Researcher: The target is the Activator of Hsp90 ATPase-like protein from Rhodobacterales.

Target sequence: MTDTKTLTFSRTLAADPDRVATALTNAAARMEWGTPDADMVVLIDGQPDPAPGVREVSTCGPRDNPYVTVHTDWIEITPSRISYAETLIAEGDAFATSLAIFTLTATGARTDLDATILVASFAGEEALAEVEGGWTHTIESLSQYVA

Starting minibinder: MFYHKRKFLKELAEEEEDAKKFTKALLEYAKKKGDDELYEEFLKIAEKYPNPKVSLQKIVDDALKAMLLVKIRKNR

This is the structural model for those sequences.
Amino acid sequence: MTDTKTLTFSRTLAADPDRVATALTNAAARMEWGTPDADMVVLIDGQPDPAPGVREVSTCGPRDNPYVTVHTDWIEITPSRISYAETLIAEGDAFATSLAIFTLTATGARTDLDATILVASFAGEEALAEVEGGWTHTIESLSQYVA
Amino acid sequence: MFYHKRKFLKELAEEEEDAKKFTKALLEYAKKKGDDELYEEFLKIAEKYPNPKVSLQKIVDDALKAMLLVKIRKNR
């Protein structure tokens, strides 16, 4: 291996920090906004309450066959910081993992979002580029969802 | 996730008139890359969808999965 990359994003979101934190953690919200596009689904098993140390298991992919399993391991959930590890699995093989750290700062009625995401690919540089593209899309989708 | 490869496959599907032509284009892509394992996976897709009237989106979805799994297997 060792295809790794640190991604950073900064956005001013048209929502207060509580709304942004809820969008980042709430299972129903994430199933609504968190897909790559309208042809894909995210299905979260059991929808456990997010909390540090809790593993959430979901699947992502086409509606008829969401073949990617996702482990989201919550690390920090506070009013100003959401962090978690996200591991992507297909047919029993983990092919990427990301450590995501979101910092939420109130700015008037809006939120300054700073994201730092360390991505590791276990399936080469092309998979790394795809995961990077996915995070970029995720940040844009979050911005649109909370507005 | 697989944003770039999805976009590539959807654009390729838009250039083709039917499922048979699209699967032929996938096979030519794999052959040009010299990727025998991907070529074999695309052959399975072509055999799965012999009817030219099948939804091209189904072929896009199958091709995307195949591209991922081949990459995973090659990096084991």

Modeller: All structures and binding effects here are computed predictions, not experimental measurements.

Researcher: The first round changes the binder's lysine 5 to methionine. This loop residue forms a salt bridge with target Glu126 and lies against Glu130, with a backbone hydrogen bond to it. What happens?

Modeller: The variant is predicted to bind more tightly and becomes the current lead. Met5 keeps both interactions with Glu130 and gives up the salt bridge, so contact here may matter more than charge.

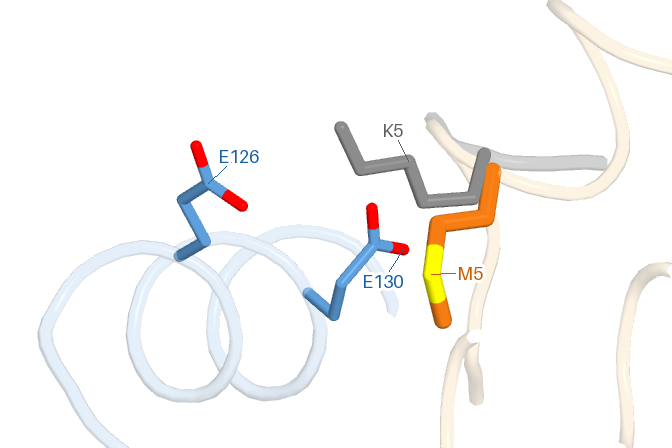
Lysine 5 to methionine, with the old side chain gray, the new one orange, and target Glu126 and Glu130 blue. In every panel, a dashed line is a polar contact in that particular model; the text goes by what most predictions agree on, which may be fewer bonds.

Researcher: What about leucine 68 to phenylalanine, in the binder's fourth helix? The leucine rests on target Phe95.

Modeller: That is expected to reduce affinity, so leucine stays. The ring adds target Tyr67 and Ala90, but binder Phe2 leaves Phe95, and binder Ile72 and Lys33 lose their respective contacts with target Asp93 and Glu126. The extra bulk probably disturbs neighboring packing.

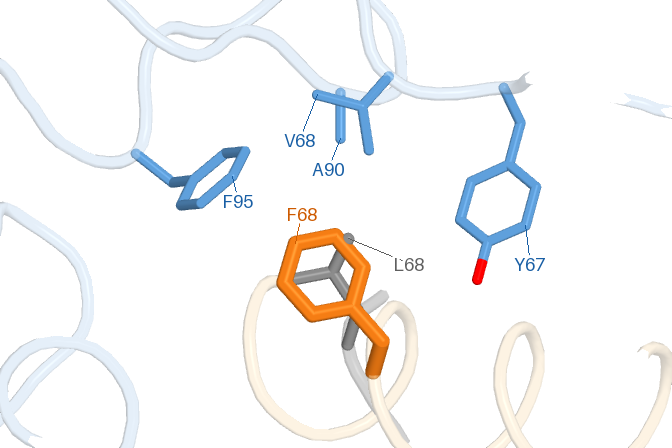
Leucine 68 to phenylalanine, beside target Tyr67, Ala90 and Phe95.

Researcher: In the same helix, Lys65 lies against target Tyr67 and makes a backbone hydrogen bond with it. How does lysine 65 to alanine fare?

Modeller: It is computed to be unfavorable and is dropped. Alanine still touches Tyr67, but the hydrogen bond disappears. The longer side chain may help hold that geometry.

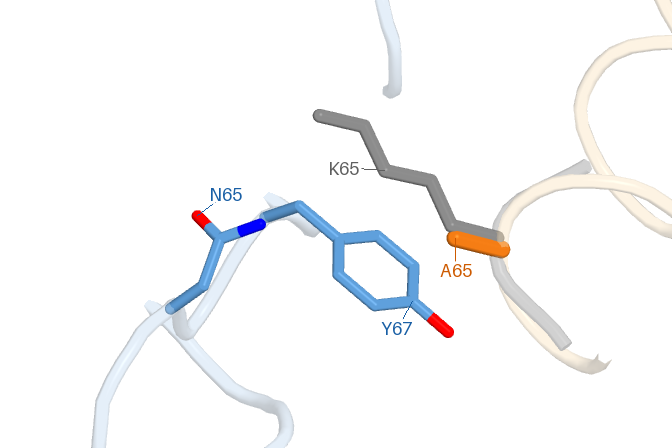
Lysine 65 to alanine, near target Asn65 and Tyr67.

Researcher: And tyrosine 3 to glutamate? This loop tyrosine contacts target His137 and has a backbone hydrogen bond to Glu130.

Modeller: The change is predicted to destabilize the complex, so Tyr3 remains. The backbone bond survives, but the His137 contact goes, as does binder Lys33's salt bridge to target Glu126. Glutamate likely replaces useful ring packing with an unwelcome charge near Glu130.

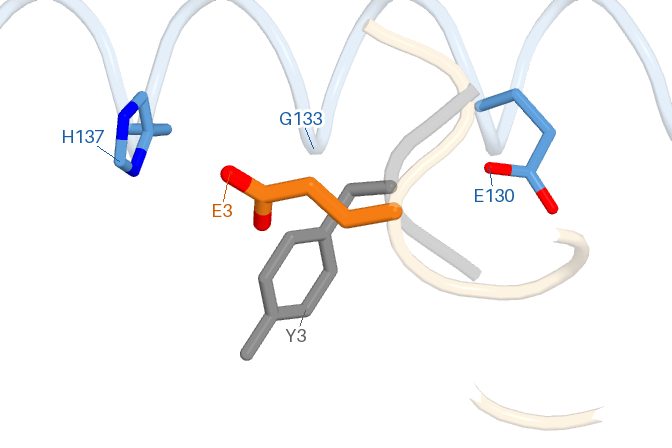
Tyrosine 3 to glutamate, with target Glu130, Gly133 and His137.

Researcher: This round pairs lysine 65 to valine, at target Tyr67, with arginine 76 to lysine, where the binder's tail forms a salt bridge with target Asp93. The result?

Modeller: The pair is predicted to be deleterious, and neither is kept. Lys76 preserves the bridge, but Val65 touches Tyr67 without the hydrogen bond, and binder Ile72 loses Asp93. The missing bond echoes alanine at 65, though either change could be responsible.

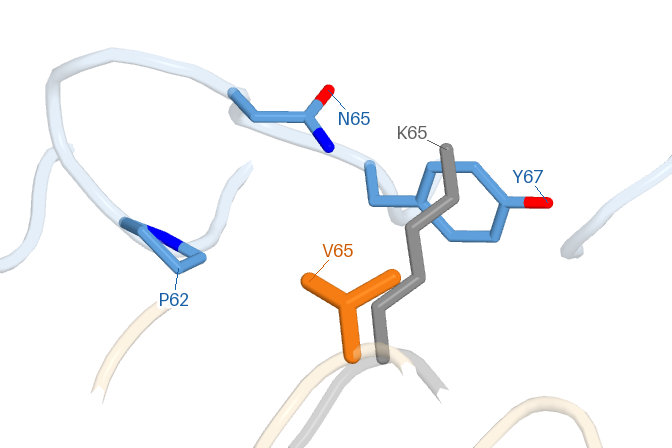
Lysine 65 to valine, with target Pro62, Asn65 and Tyr67.

Researcher: Asn75, in the binder's fourth helix, sits against target Ala123 and hydrogen-bonds to its backbone. What does asparagine 75 to glycine do?

Modeller: This design is predicted to bind more weakly and is set aside. Glycine only grazes target Phe122 and Ala123. Losing the amide's hydrogen bond is a plausible cause, and glycine may also loosen the helix.

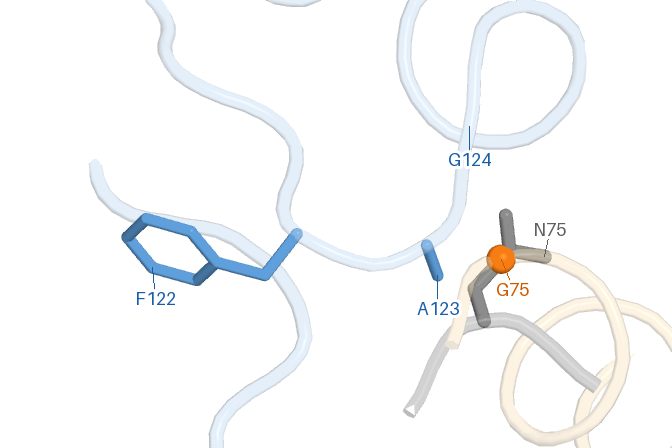
Asparagine 75 to glycine, beside target Phe122, Ala123 and Gly124.

Researcher: Also in that helix, what about leucine 64 to glutamine? The leucine just brushes target Tyr67.

Modeller: Glutamine is expected to enhance affinity, and it joins Met5 in the current lead. It hydrogen-bonds to Tyr67, apparently turning a marginal contact into a specific polar one.

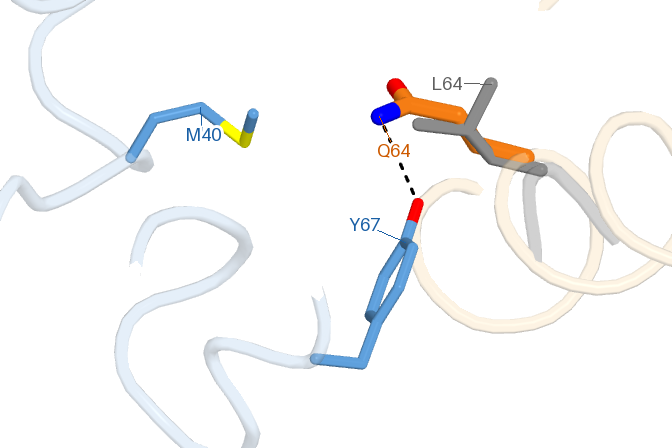
Leucine 64 to glutamine, near target Met40 and Tyr67.

Researcher: In the binder's first helix, Arg6 forms a salt bridge with target Asp37 and leans on Met40. What follows from arginine 6 to methionine?

Modeller: The variant is predicted to bind far more weakly, so arginine stays. Methionine hardly reaches either residue, and binder Tyr3 loses target His137. This acidic patch seems to need a positive partner.

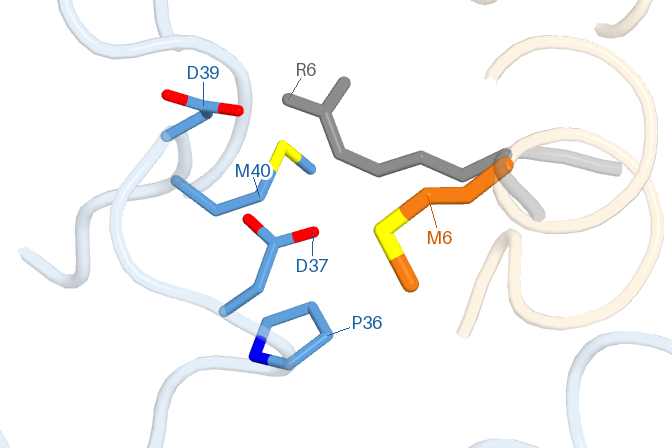
Arginine 6 to methionine, with target Asp37, Asp39 and Met40.

Researcher: And methionine 1 to histidine, where the binder's opening loop touches target Cys60?

Modeller: That is computed to be unfavorable and is not carried forward. Histidine hydrogen-bonds to target Glu86 and contacts Leu88, but binder Gln64 loses its bond to target Tyr67. The new contacts may not repay that loss.

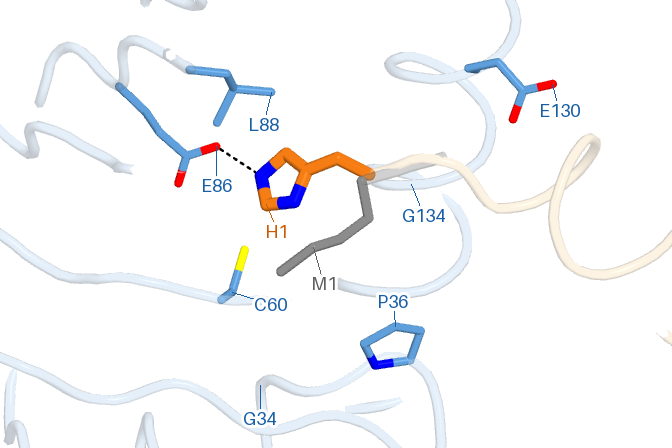
Methionine 1 to histidine, among target Cys60, Glu86 and Leu88.

Researcher: Binder Lys10, in the first helix, forms salt bridges with target Asp37 and Asp39. How about lysine 10 to arginine?

Modeller: It is predicted to be neutral, leaving the current lead unchanged. Arginine makes the same bridges, suggesting that either positive side chain serves.

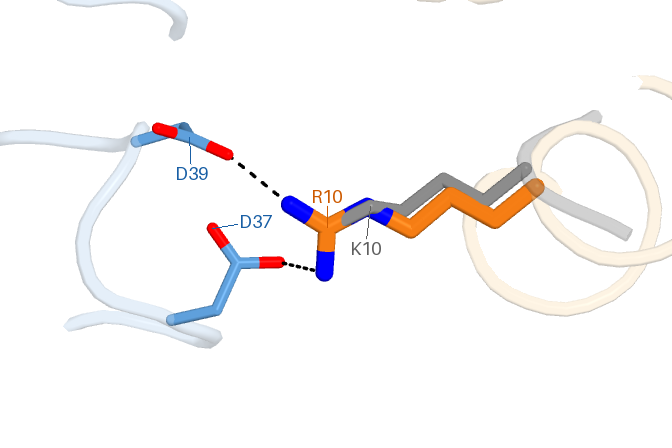
Lysine 10 to arginine, beside target Asp37 and Asp39.

Researcher: Now phenylalanine 2 to arginine comes with glutamine 64 to lysine. The loop phenylalanine contacts target Phe95, Ala127 and Glu130, while the glutamine bonds to Tyr67. What is the effect?

Modeller: Together they are predicted to destabilize the complex greatly, and both are discarded. The binder cannot be placed reliably, so its new contacts are unknown. Burying a charge in place of the ring could be costly, as could losing the glutamine's bond, but their effects cannot be separated.

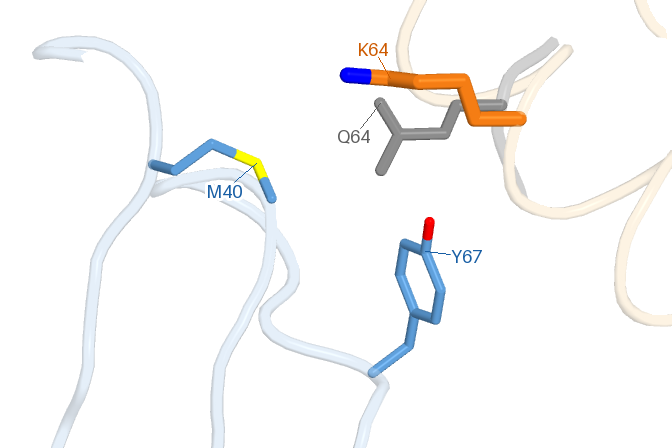
Glutamine 64 to lysine, with the variant overlaid on the earlier pose near target Met40 and Tyr67.

Researcher: What about histidine 4 to tyrosine with lysine 21 to alanine? The loop histidine rests on target Glu130, with a backbone hydrogen bond to it. The lysine, in the second helix, has no lasting target contact.

Modeller: This pair is predicted to be beneficial, and both enter the current lead. Tyr4 lies against target Ala127 and Glu130, while binder Met1 moves from target Cys60 to Gly34, Thr35 and His137. Binder positions 3 and 4 lose their backbone bonds to Glu130, and Lys10 loses its bridge to target Asp39. Better loop packing may outweigh those losses, but neither change is tested alone.

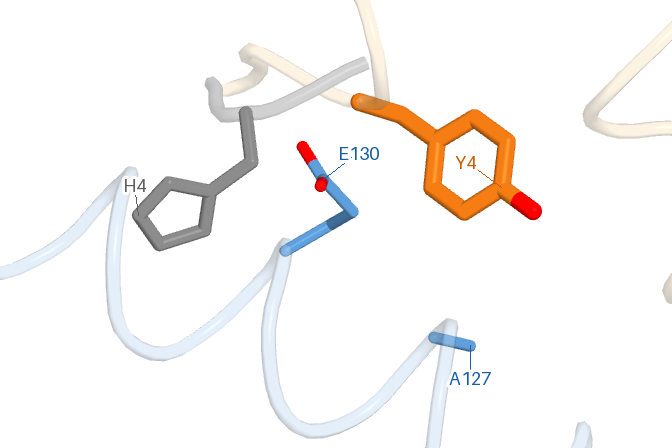
Histidine 4 to tyrosine, with the old binder overlaid on the new pose beside target Ala127 and Glu130.

Researcher: Back at the first helix's contact with target Asp37 and Met40, how does arginine 6 to tyrosine do?

Modeller: It is expected to reduce affinity sharply and is rejected. Tyrosine touches both residues and hydrogen-bonds to Asp37, while the binder's opening loop reverts toward its earlier contacts. A neutral hydrogen bond apparently cannot replace the salt bridge.

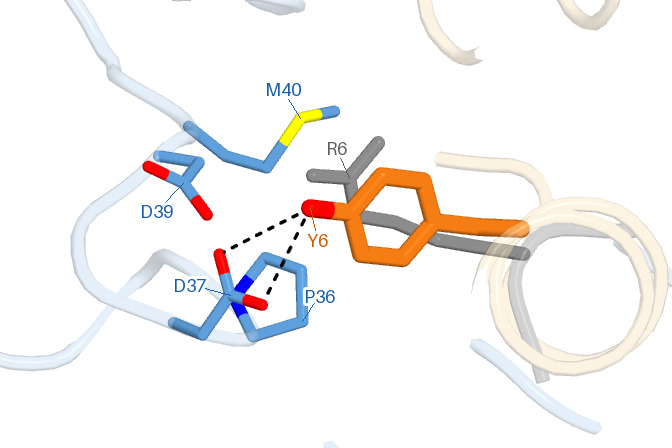
Arginine 6 to tyrosine, with target Asp37, Asp39 and Met40.

Researcher: Gln57, in the binder's fourth helix, rests against target Asp39. What of glutamine 57 to methionine?

Modeller: The variant is predicted to bind more weakly, so glutamine stays. Methionine scarcely meets Asp39, and binder Met1 shifts from target Gly34, Thr35 and Pro36 to Val68 and Leu88. A polar side chain probably suits the aspartate better.

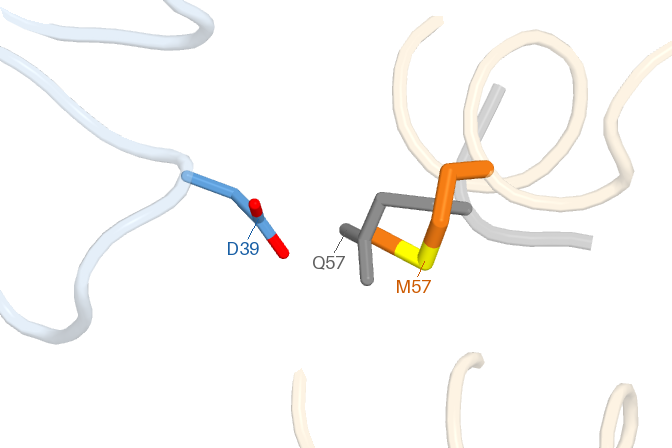
Glutamine 57 to methionine, near target Asp39.

Researcher: And methionine 5 to leucine? The loop methionine lies along target Glu130 and has a backbone bond to it.

Modeller: Leucine is computed to be unfavorable and is not kept. The bond persists, but the packing on Glu130 is lost and neighboring loop contacts rearrange. Unbranched methionine and lysine both made that contact, so shape may matter.

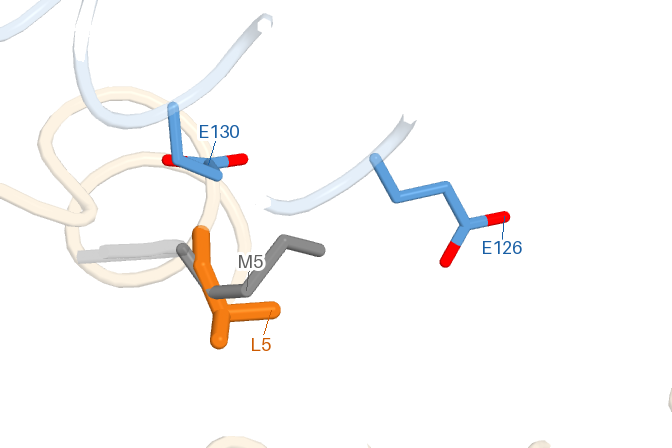
Methionine 5 to leucine, beside target Glu126 and Glu130.

Researcher: What happens with arginine 6 to glutamate, again starting from contacts with target Asp37 and Met40?

Modeller: The change is predicted to be strongly deleterious, and Arg6 is retained. No dependable binding arrangement emerges. Repulsion from target Asp37 and Asp39 is a likely reason.

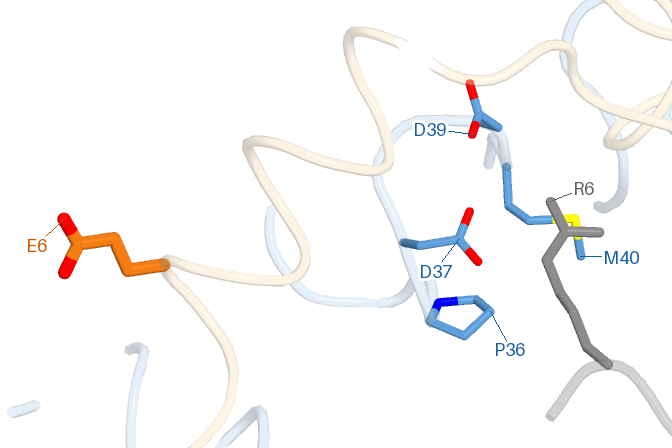
Arginine 6 to glutamate, with the variant overlaid on the earlier pose near target Asp37, Asp39 and Met40.

Researcher: How about lysine 74 to alanine? This fourth-helix residue makes no consistent target contact.

Modeller: Affinity is expected to stay about the same, and the current lead stands. Alanine is likewise out of contact, which may explain this, although binder Tyr3 loses a hydrogen bond to target His137.

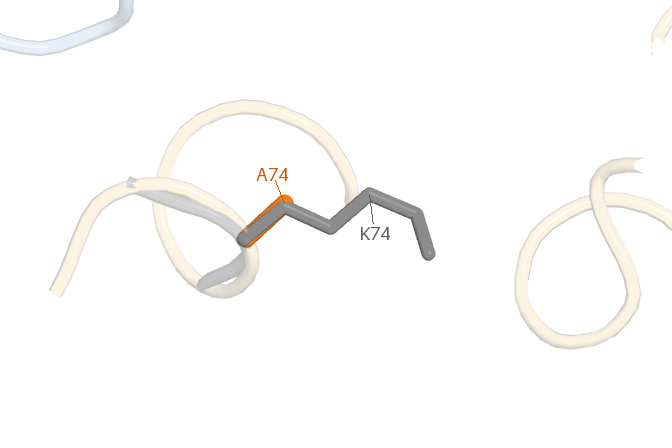
Lysine 74 to alanine, with no target residue close enough to show.

Researcher: Which design comes out best overall?

Modeller: The one combining lysine 5 to methionine, leucine 64 to glutamine, histidine 4 to tyrosine and lysine 21 to alanine. It is predicted to bind far more tightly than the start, with a confidently modelled interface.

Final sequence: MFYYMRKFLKELAEEEEDAKAFTKALLEYAKKKGDDELYEEFLKIAEKYPNPKVSLQKIVDDAQKAMLLVKIRKNR

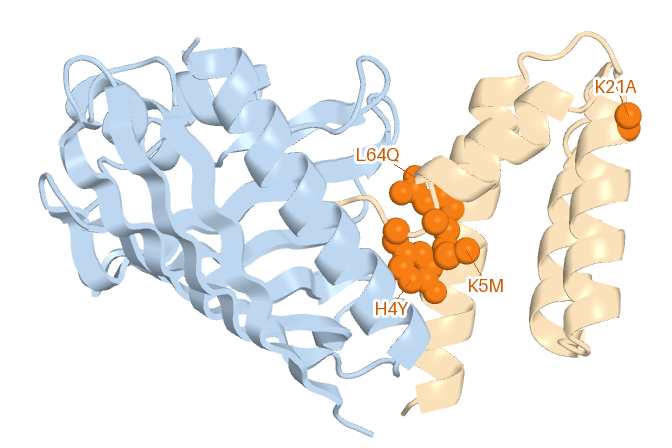
The final complex, with the target pale blue, the binder pale orange and the changed side chains as orange spheres.

Researcher: So what does this target want from a binder?

Modeller: The predictions most clearly favor positive charge facing target Asp37: arginine at binder position 6, supported by lysine or arginine at 10. In the opening loop they favor methionine at 1 and 5 and aromatic rings between, against target Phe95, Glu130 and His137, though the evidence for Phe2 and Tyr4 comes from paired changes.

Along the fourth helix, they favor Gln64 and Lys65 for hydrogen bonds with target Tyr67, Leu68 against target Phe95, and the polar amides of Gln57 and Asn75 beside target Asp39 and Ala123. They argue against removing the positive charge at 6, placing glutamate at 3, branching at 5, enlarging 68, or shortening 65 and 75.